Interviewer: What is the target, and where does the binder sit?

Designer: It is an SGNH hydrolase-type esterase domain-containing protein from Bacteroidota, possibly a single domain of it. A nanobody is modelled against a helical surface and the neighbouring loop. Structures and outcomes here are all computed, with each substitution judged from a predicted interface rather than measured.

Interviewer: The target sequence is MLVRFREDVINLKPKAVVILAGTNDIAENTGSYDPDFTFGNITSMVKLAQANNIKVVLASVLPASAFRWRTSVQDVPNKIMQLNERLKNYAREQKLVYLDYHSALKNDQNGLSEDMAPDGVHPTPAAYKIMASLAQEALRKVLK

The starting nanobody, numbered sequentially along its chain, is EVQLVESGGGLVQAGGSLRLSCVASGITLSGRFMAWYRQPPGNERDWVATIINAGTYYADSVKGRFTVSRDNAKNTLYLQMNSLEPEDTATYYCWDNRKSIWGQGTLVTVSS

The two are predicted to dock like this:
């Protein structure tokens, strides 16, 4: 995520960005999950955007109960919630708008239902429409 | 035990209107992420409309014609369907995200 952040975001010179990151790290798609390293990368992206006069909305990691392609990763809801608690505290401390997708979308298993995400991770078009509307409300707060 | 019971379906002419109801028991609807889906004959369930605390959201095919709402005092979710078309013919289902619970459905038939 951070490796491409300058090219994919900073160089495009947007007025604002929504940072939604951490799922791939917790799923161990790029190696073992290190919560401090993942948190540090997310906060570094926030700092880099702010240094380039880009307004930041910090989003919670989406709910997930498991990663079906990597069943060796356990305790997925708790790992997500622990990272989200750190992100929420960081947003409060830095006076960032916090976009709490996790609270808005989670089911009772702290994941996405199959009707929201058939594989439990990737949202349906309906779910993306809801997320886009929530993001628009959050972006209005930083652009006013 | 959580139950969702849909009603208000029936036969209606194209261009007409119907109001569907979904009465919930075992949960309180206020603030919950609830939705309407529909299953046309011989097809899979399609999303129709969603209500959450932040607002209401609609499939492109029904936007401007359908309105989802709720009456917290009656613990009831509604779907107001206007300007109905034959393509709206389906069994309509109420759904609760948190419990992943479906109602039994109510049939809507729109004739030409």
């Amino acid at each position: 995520m951070l490796v491409r952040f300058r090219e994919d975001v900073i160089n495009l010179k947007p007025k604002a960005v929504v940072i939604l990151a951490g799922t791939n790290d917790i799923a161990e798609n790029t190696g073992s999950y290190d919560p401090d390293f993942t948190f540090g990368n997310i906060t570094s992206m926030v700092k880099l955007a702010q240094a380039n006069n880009i307004k930041v909305v910090l989003a919670s990691v989406l709910p997930a109960s498991a990663f079906r392609w990597r069943t060796s990763v356990q305790d997925v809801p708790n790992k997500i919630m622990q990272l989200n608690e750190r992100l929420k505290n960081y947003a409060r401390e830095q006076k960032l708008v916090y976009l709490d997708y996790h609270s808005a979308l989670k089911n009772d298993q702290n994941g996405l239902s199959e009707d929201m995400a058939p594989d439990g991770v990737h949202p349906t078009p309906a779910a993306y429409k809801i997320m886009a509307s929530l993001a628009q409300e959050a972006l209005r707060k930083v652009l006013k | 035990e959580v139950q969702l019971v849909e009603s208000g379906g029936g036969l209606v002419q194209a261009g007409g209107s119907l109001r569907l109801s979904c009465v919930a028991s075992g949960i309180t609807l206020s603030g919950r992420f609830m939705a309407w889906y529909r299953q046309p004959p011989g097809n899979e369930r399609d999303w129709v409309a969603t209500i959450i605390n932040a607002g209401t959201y609609y499939a492109d095919s029904v936007k401007g014609r359908f309105t989802v709402s709720r009456d917290n005092a009656k613990n009831t979710l509604y779907l107001q369907m206007n300007s109905l078309e034959p393509e709206d013919t389906a069994t309509y289902y109420c759904w609760d995200n948190r419990k992943s619970i479906w109602g039994q459905g109510t049939l809507v038939t729109v004739s030409s």

What does changing the binder's tryptophan 95 to tyrosine do?

Designer: Predicted affinity holds about level, so the starting design remains the incumbent, our best so far. In CDR3, Trp95 rests against target Ser113, Asp115 and Met116. Tyrosine leaves Met116 but hydrogen-bonds to Ser113, and binder Tyr37 bonds to Asp115. Meanwhile binder Asn97 loses its bonds to the target backbone, so gains and losses may cancel.

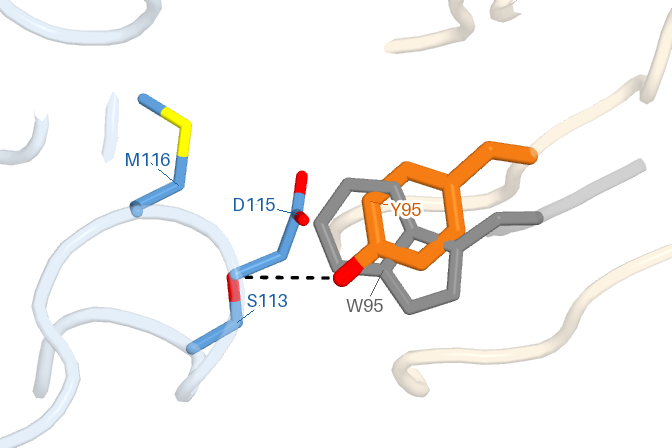
Tryptophan 95 to tyrosine, with the old side chain gray, the new one orange, and target Ser113, Asp115 and Met116 blue. Throughout, dashed lines are the polar contacts of just the one model drawn; some don't hold up in repeat predictions, and the text doesn't count them.

Interviewer: What about phenylalanine 33 to tyrosine with asparagine 97 to tryptophan?

Designer: Computed binding goes down sharply. In the incumbent, CDR1's Phe33 nestles against target Leu105, Met116 and Ile130, while Asn97 hydrogen-bonds to the backbone of Leu105 and Lys106. The new design has no reliable placement. Either larger side chain could be responsible.

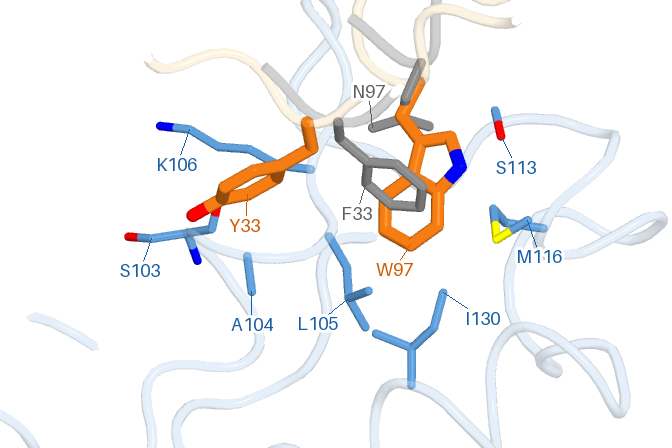
Phenylalanine 33 to tyrosine and asparagine 97 to tryptophan, near target Leu105, Lys106, Met116 and Ile130.

Interviewer: And lysine 99 to aspartate, in CDR3?

Designer: That design comes out far behind in the prediction. Lys99 forms a salt bridge with target Asp108. Aspartate would put like charges together, which may be why no convincing complex emerges.

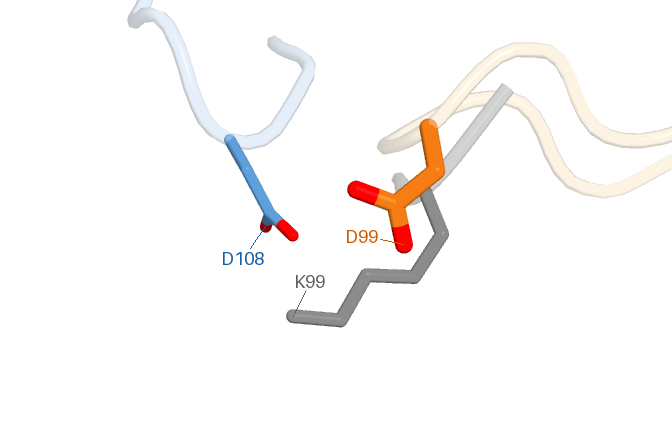
Lysine 99 to aspartate, beside target Asp108.

Interviewer: Next door, arginine 98 to histidine?

Designer: Predicted affinity increases, making this the incumbent. The backbone hydrogen bond to target Asp108 survives, while the side chain trades its salt bridge for a hydrogen bond. Binder Lys99 also stops pressing against Asp108. These contacts do not readily explain the gain.

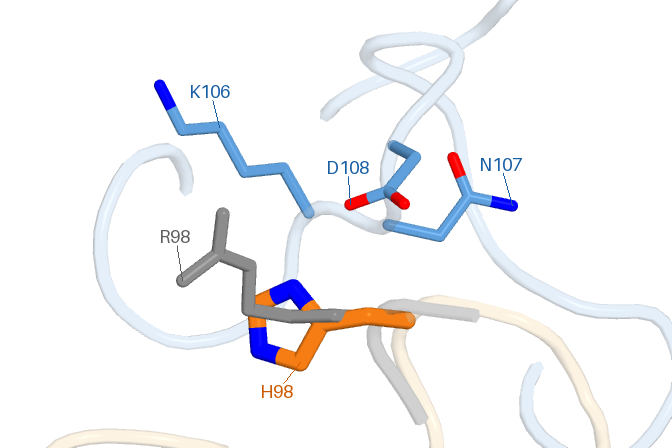
Arginine 98 to histidine, with target Lys106, Asn107 and Asp108.

Interviewer: How does serine 100 to asparagine fare?

Designer: Computed binding is essentially unchanged, and the incumbent stays. This CDR3 serine only grazes target Ser113, and asparagine only grazes Asp115.

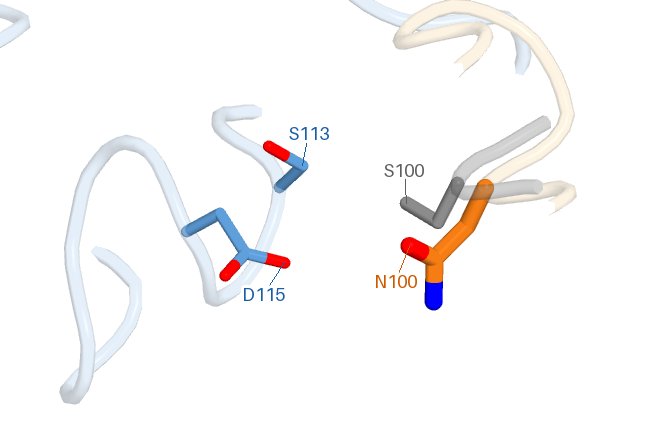
Serine 100 to asparagine, near target Ser113 and Asp115.

Interviewer: In CDR2, threonine 50 to valine with tyrosine 57 to phenylalanine?

Designer: The pair comes out ahead in the prediction and is carried forward. Val50 keeps the contact with target Ile130, and Phe57 reaches Leu134 as well as Ser133. Binder Ile52 also meets Leu134, binder Trp47 bonds to the backbone of target Ala126, and binder Asp46 replaces Asp60 in the salt bridge to target Lys129. Shedding hydroxyls plausibly suits this largely hydrophobic helix face, though neither substitution can be credited alone.

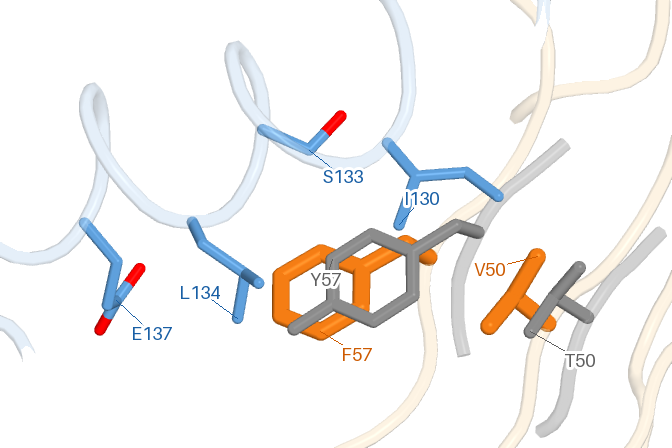
Threonine 50 to valine and tyrosine 57 to phenylalanine, with target Ile130, Ser133 and Leu134.

Interviewer: What happens with asparagine 97 to tyrosine?

Designer: Predicted affinity decreases steeply. The incumbent's Asn97 hydrogen-bonds to target Ser113 and the backbone of Leu105 and Lys106. A bulky ring probably cannot reproduce that small amide's bonds, and the nanobody's position becomes uncertain.

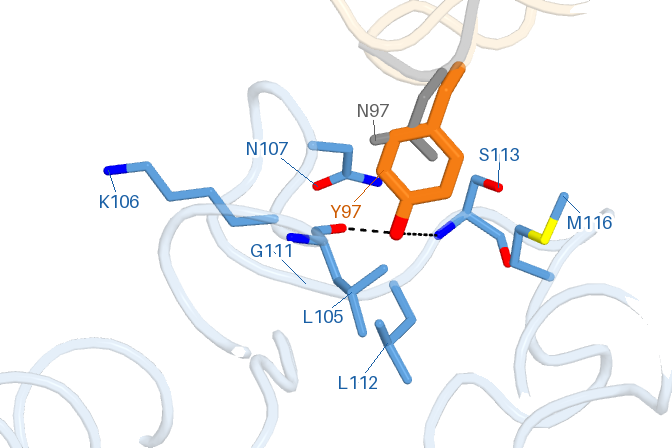
Asparagine 97 to tyrosine, among target Leu105, Lys106 and Ser113.

Interviewer: Phenylalanine 33 to leucine, together with alanine 54 to leucine?

Designer: Computed binding goes down a long way. Leu33 keeps target Leu105 but loses Met116 and Ile130. In CDR2, Leu54 leans on target Leu134, which alanine only brushed, and Phe57 gains Ile130, but binder Asp46 loses its salt bridge and Trp47 its backbone bond and Ile130 contact. An underfilled hydrophobic patch is a plausible cause, although the substitutions are not separated.

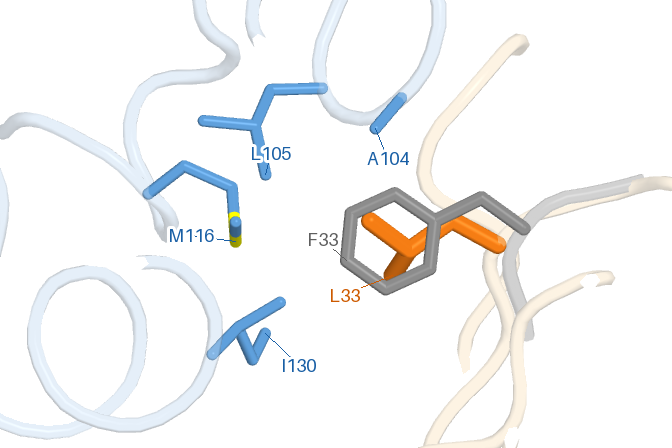
Phenylalanine 33 to leucine, with target Leu105, Met116 and Ile130.

Interviewer: And asparagine 97 to glycine?

Designer: This falls far behind in the prediction, with no dependable binding arrangement. Glycine has no side chain to bond with target Leu105, Lys106 or Ser113, and it may loosen the loop. Since both enlarging and removing the side chain cost heavily, the amide's fit seems to matter.

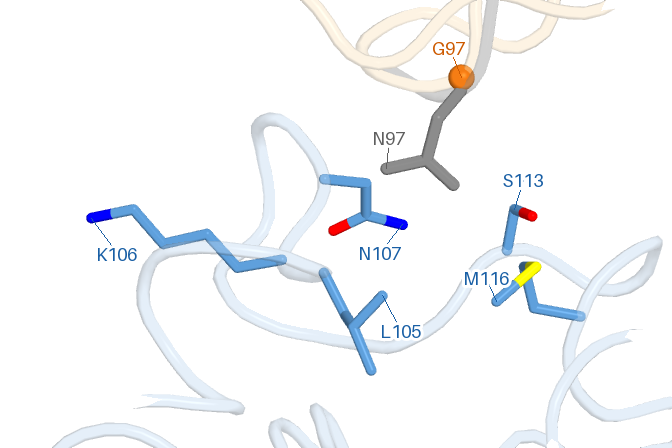
Asparagine 97 to glycine, near target Leu105, Lys106 and Ser113.

Interviewer: What of phenylalanine 33 to serine with phenylalanine 57 to histidine?

Designer: There is a large decrease in predicted affinity. Phe33 covers the patch around target Met116, and Phe57 lies on Ser133 and Leu134. More polar replacements probably cover these surfaces poorly, but the modelled complex is too uncertain to show how, and either could be the cause.

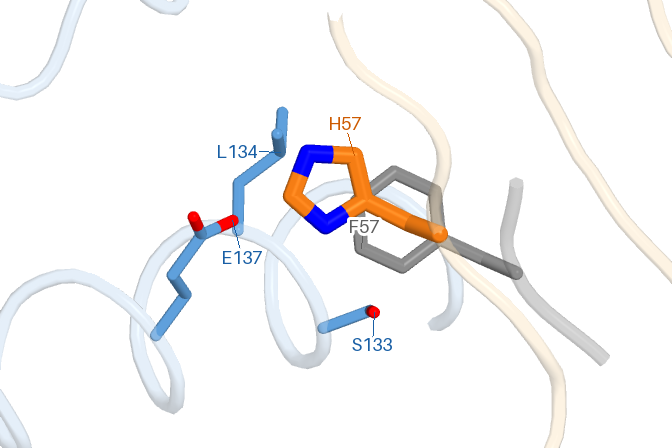
Phenylalanine 57 to histidine, beside target Ser133, Leu134 and Glu137.

Interviewer: Phenylalanine 33 to arginine, by itself?

Designer: Computed binding goes down drastically, and the nanobody finds no clear placement. Arginine would bring a charge among target Leu105, Met116 and Ile130, where burying it is probably costly.

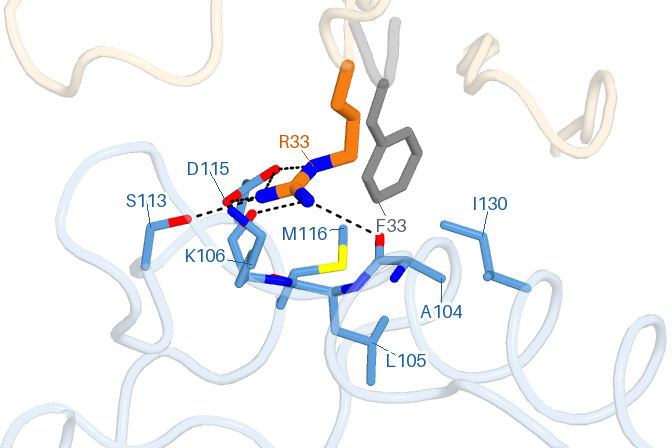
Phenylalanine 33 to arginine, among target Leu105, Met116 and Ile130.

Interviewer: How about alanine 54 to lysine with serine 100 to lysine?

Designer: The prediction puts that design far behind. Ala54 only skims target Leu134, as Ser100 does Ser113 and Asp115, yet the lysines leave no trustworthy complex. Long, charged chains may fit badly at either position, but such light contacts do not settle it.

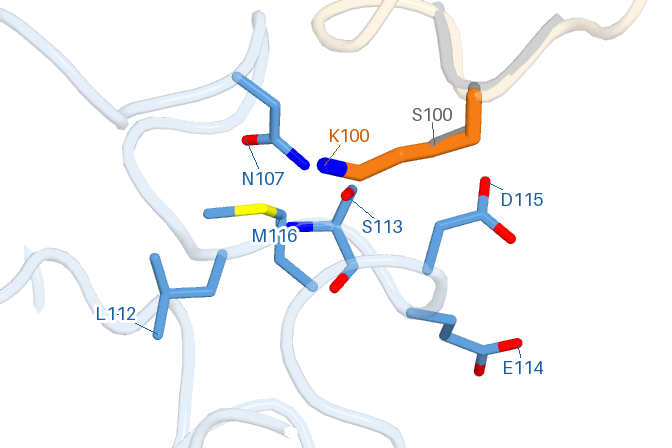
Serine 100 to lysine, laid onto the earlier design's pose, near target Ser113, Glu114 and Asp115.

Interviewer: Arginine 32 to leucine with serine 100 to asparagine?

Designer: Computed binding goes up, and both join the incumbent. Asn100 now sits against target Ser113 and Asp115 and hydrogen-bonds to the latter, which binder Trp95 releases. In CDR1, Arg32 brushed target Asp108, while Leu32 makes no lasting contact. Binder His98 swaps its side-chain bond to Asp108 for packing. Asparagine alone was neutral earlier, so the gain may depend on Leu32 or on the intervening CDR2 substitutions.

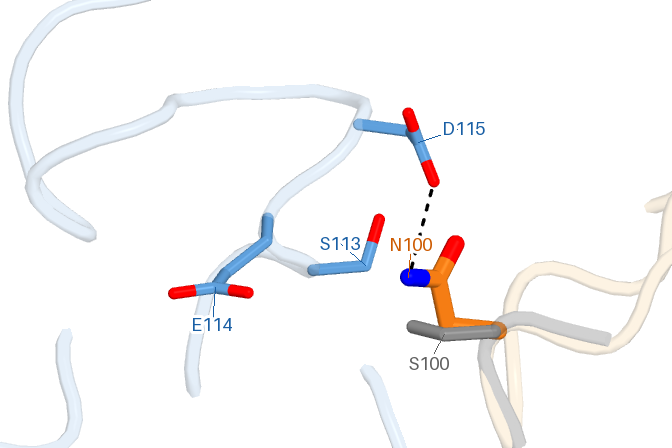
Serine 100 to asparagine, with target Ser113, Glu114 and Asp115.

Interviewer: What follows from valine 50 to alanine with phenylalanine 57 to valine?

Designer: Predicted affinity decreases greatly. Ala50 hardly reaches target Ile130, and Val57 keeps Ser133 but gives up the ring's contacts with Leu134 and Glu137. Binder Trp47 also loses its bond to target Ala126. Together, the smaller side chains probably leave the helix poorly covered.

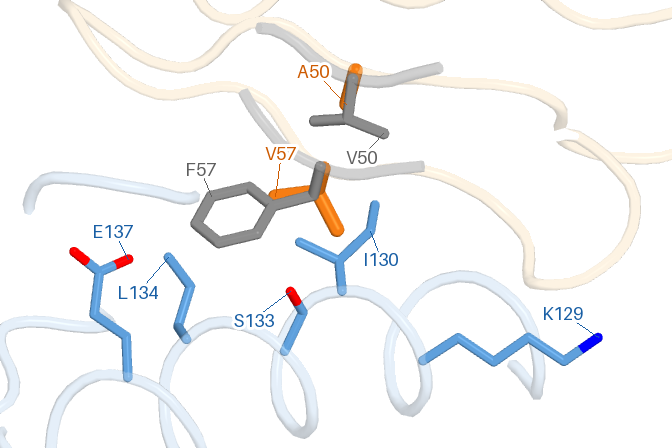
Valine 50 to alanine and phenylalanine 57 to valine, with target Ile130, Ser133, Leu134 and Glu137.

Interviewer: And asparagine 100 to glutamate?

Designer: It trails the incumbent by a wide margin in the prediction. Glutamate still touches target Ser113 and gains hydrogen bonds to Asn107 and the Glu114 backbone, but abandons Asp115. A negative charge beside acidic Glu114 and Asp115 may outweigh those new bonds.

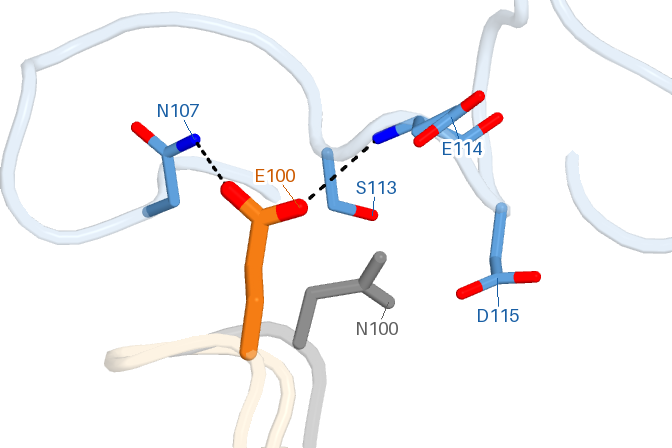
Asparagine 100 to glutamate, near target Asn107, Ser113, Glu114 and Asp115.

Interviewer: Asparagine 100 to tyrosine?

Designer: Computed binding goes down heavily, with no well-defined complex. The ring is probably too large for the space where asparagine meets target Ser113 and Asp115.

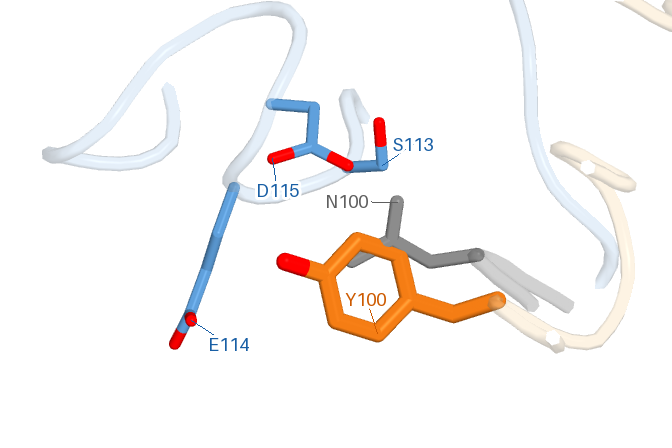
Asparagine 100 to tyrosine, beside target Ser113, Glu114 and Asp115.

Interviewer: Which design is best overall?

Designer: The one combining arginine 32 to leucine, threonine 50 to valine, tyrosine 57 to phenylalanine, arginine 98 to histidine and serine 100 to asparagine. Its predicted affinity is far above the starting design's, and its interface is confidently modelled.

Its sequence is EVQLVESGGGLVQAGGSLRLSCVASGITLSGLFMAWYRQPPGNERDWVAVIINAGTFYADSVKGRFTVSRDNAKNTLYLQMNSLEPEDTATYYCWDNHKNIWGQGTLVTVSS

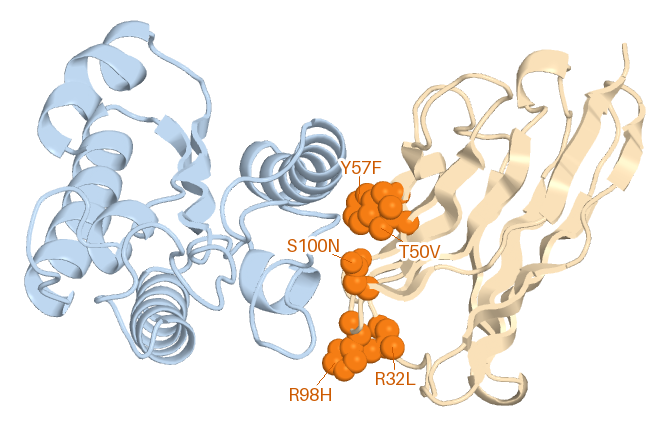
The whole final complex, with the target pale blue, the binder pale orange and side chains that differ from the start as orange spheres.

Interviewer: So what does this target want from a binder?

Designer: The predictions favor hydrophobic cover on the helices: binder Phe33 over target Leu105, Ile130 and nearby Met116, with binder Val50, Ile52 and Phe57 along target Ile130 to Glu137. Framework residues flank these, Asp46 and Trp47 at target Lys129, and Trp102 at target Asp115.

Along the loop, they favor closely fitted polar groups from CDR3: Asn97 for the target backbone, His98 and positively charged Lys99 for target Asp108, and a compact, neutral residue such as Asn100 for target Asp115. They disfavor charge at binder position 33, shrinking the hydrophobic side chains, replacing Asn97, acids at 99 or 100, and bulk at 100.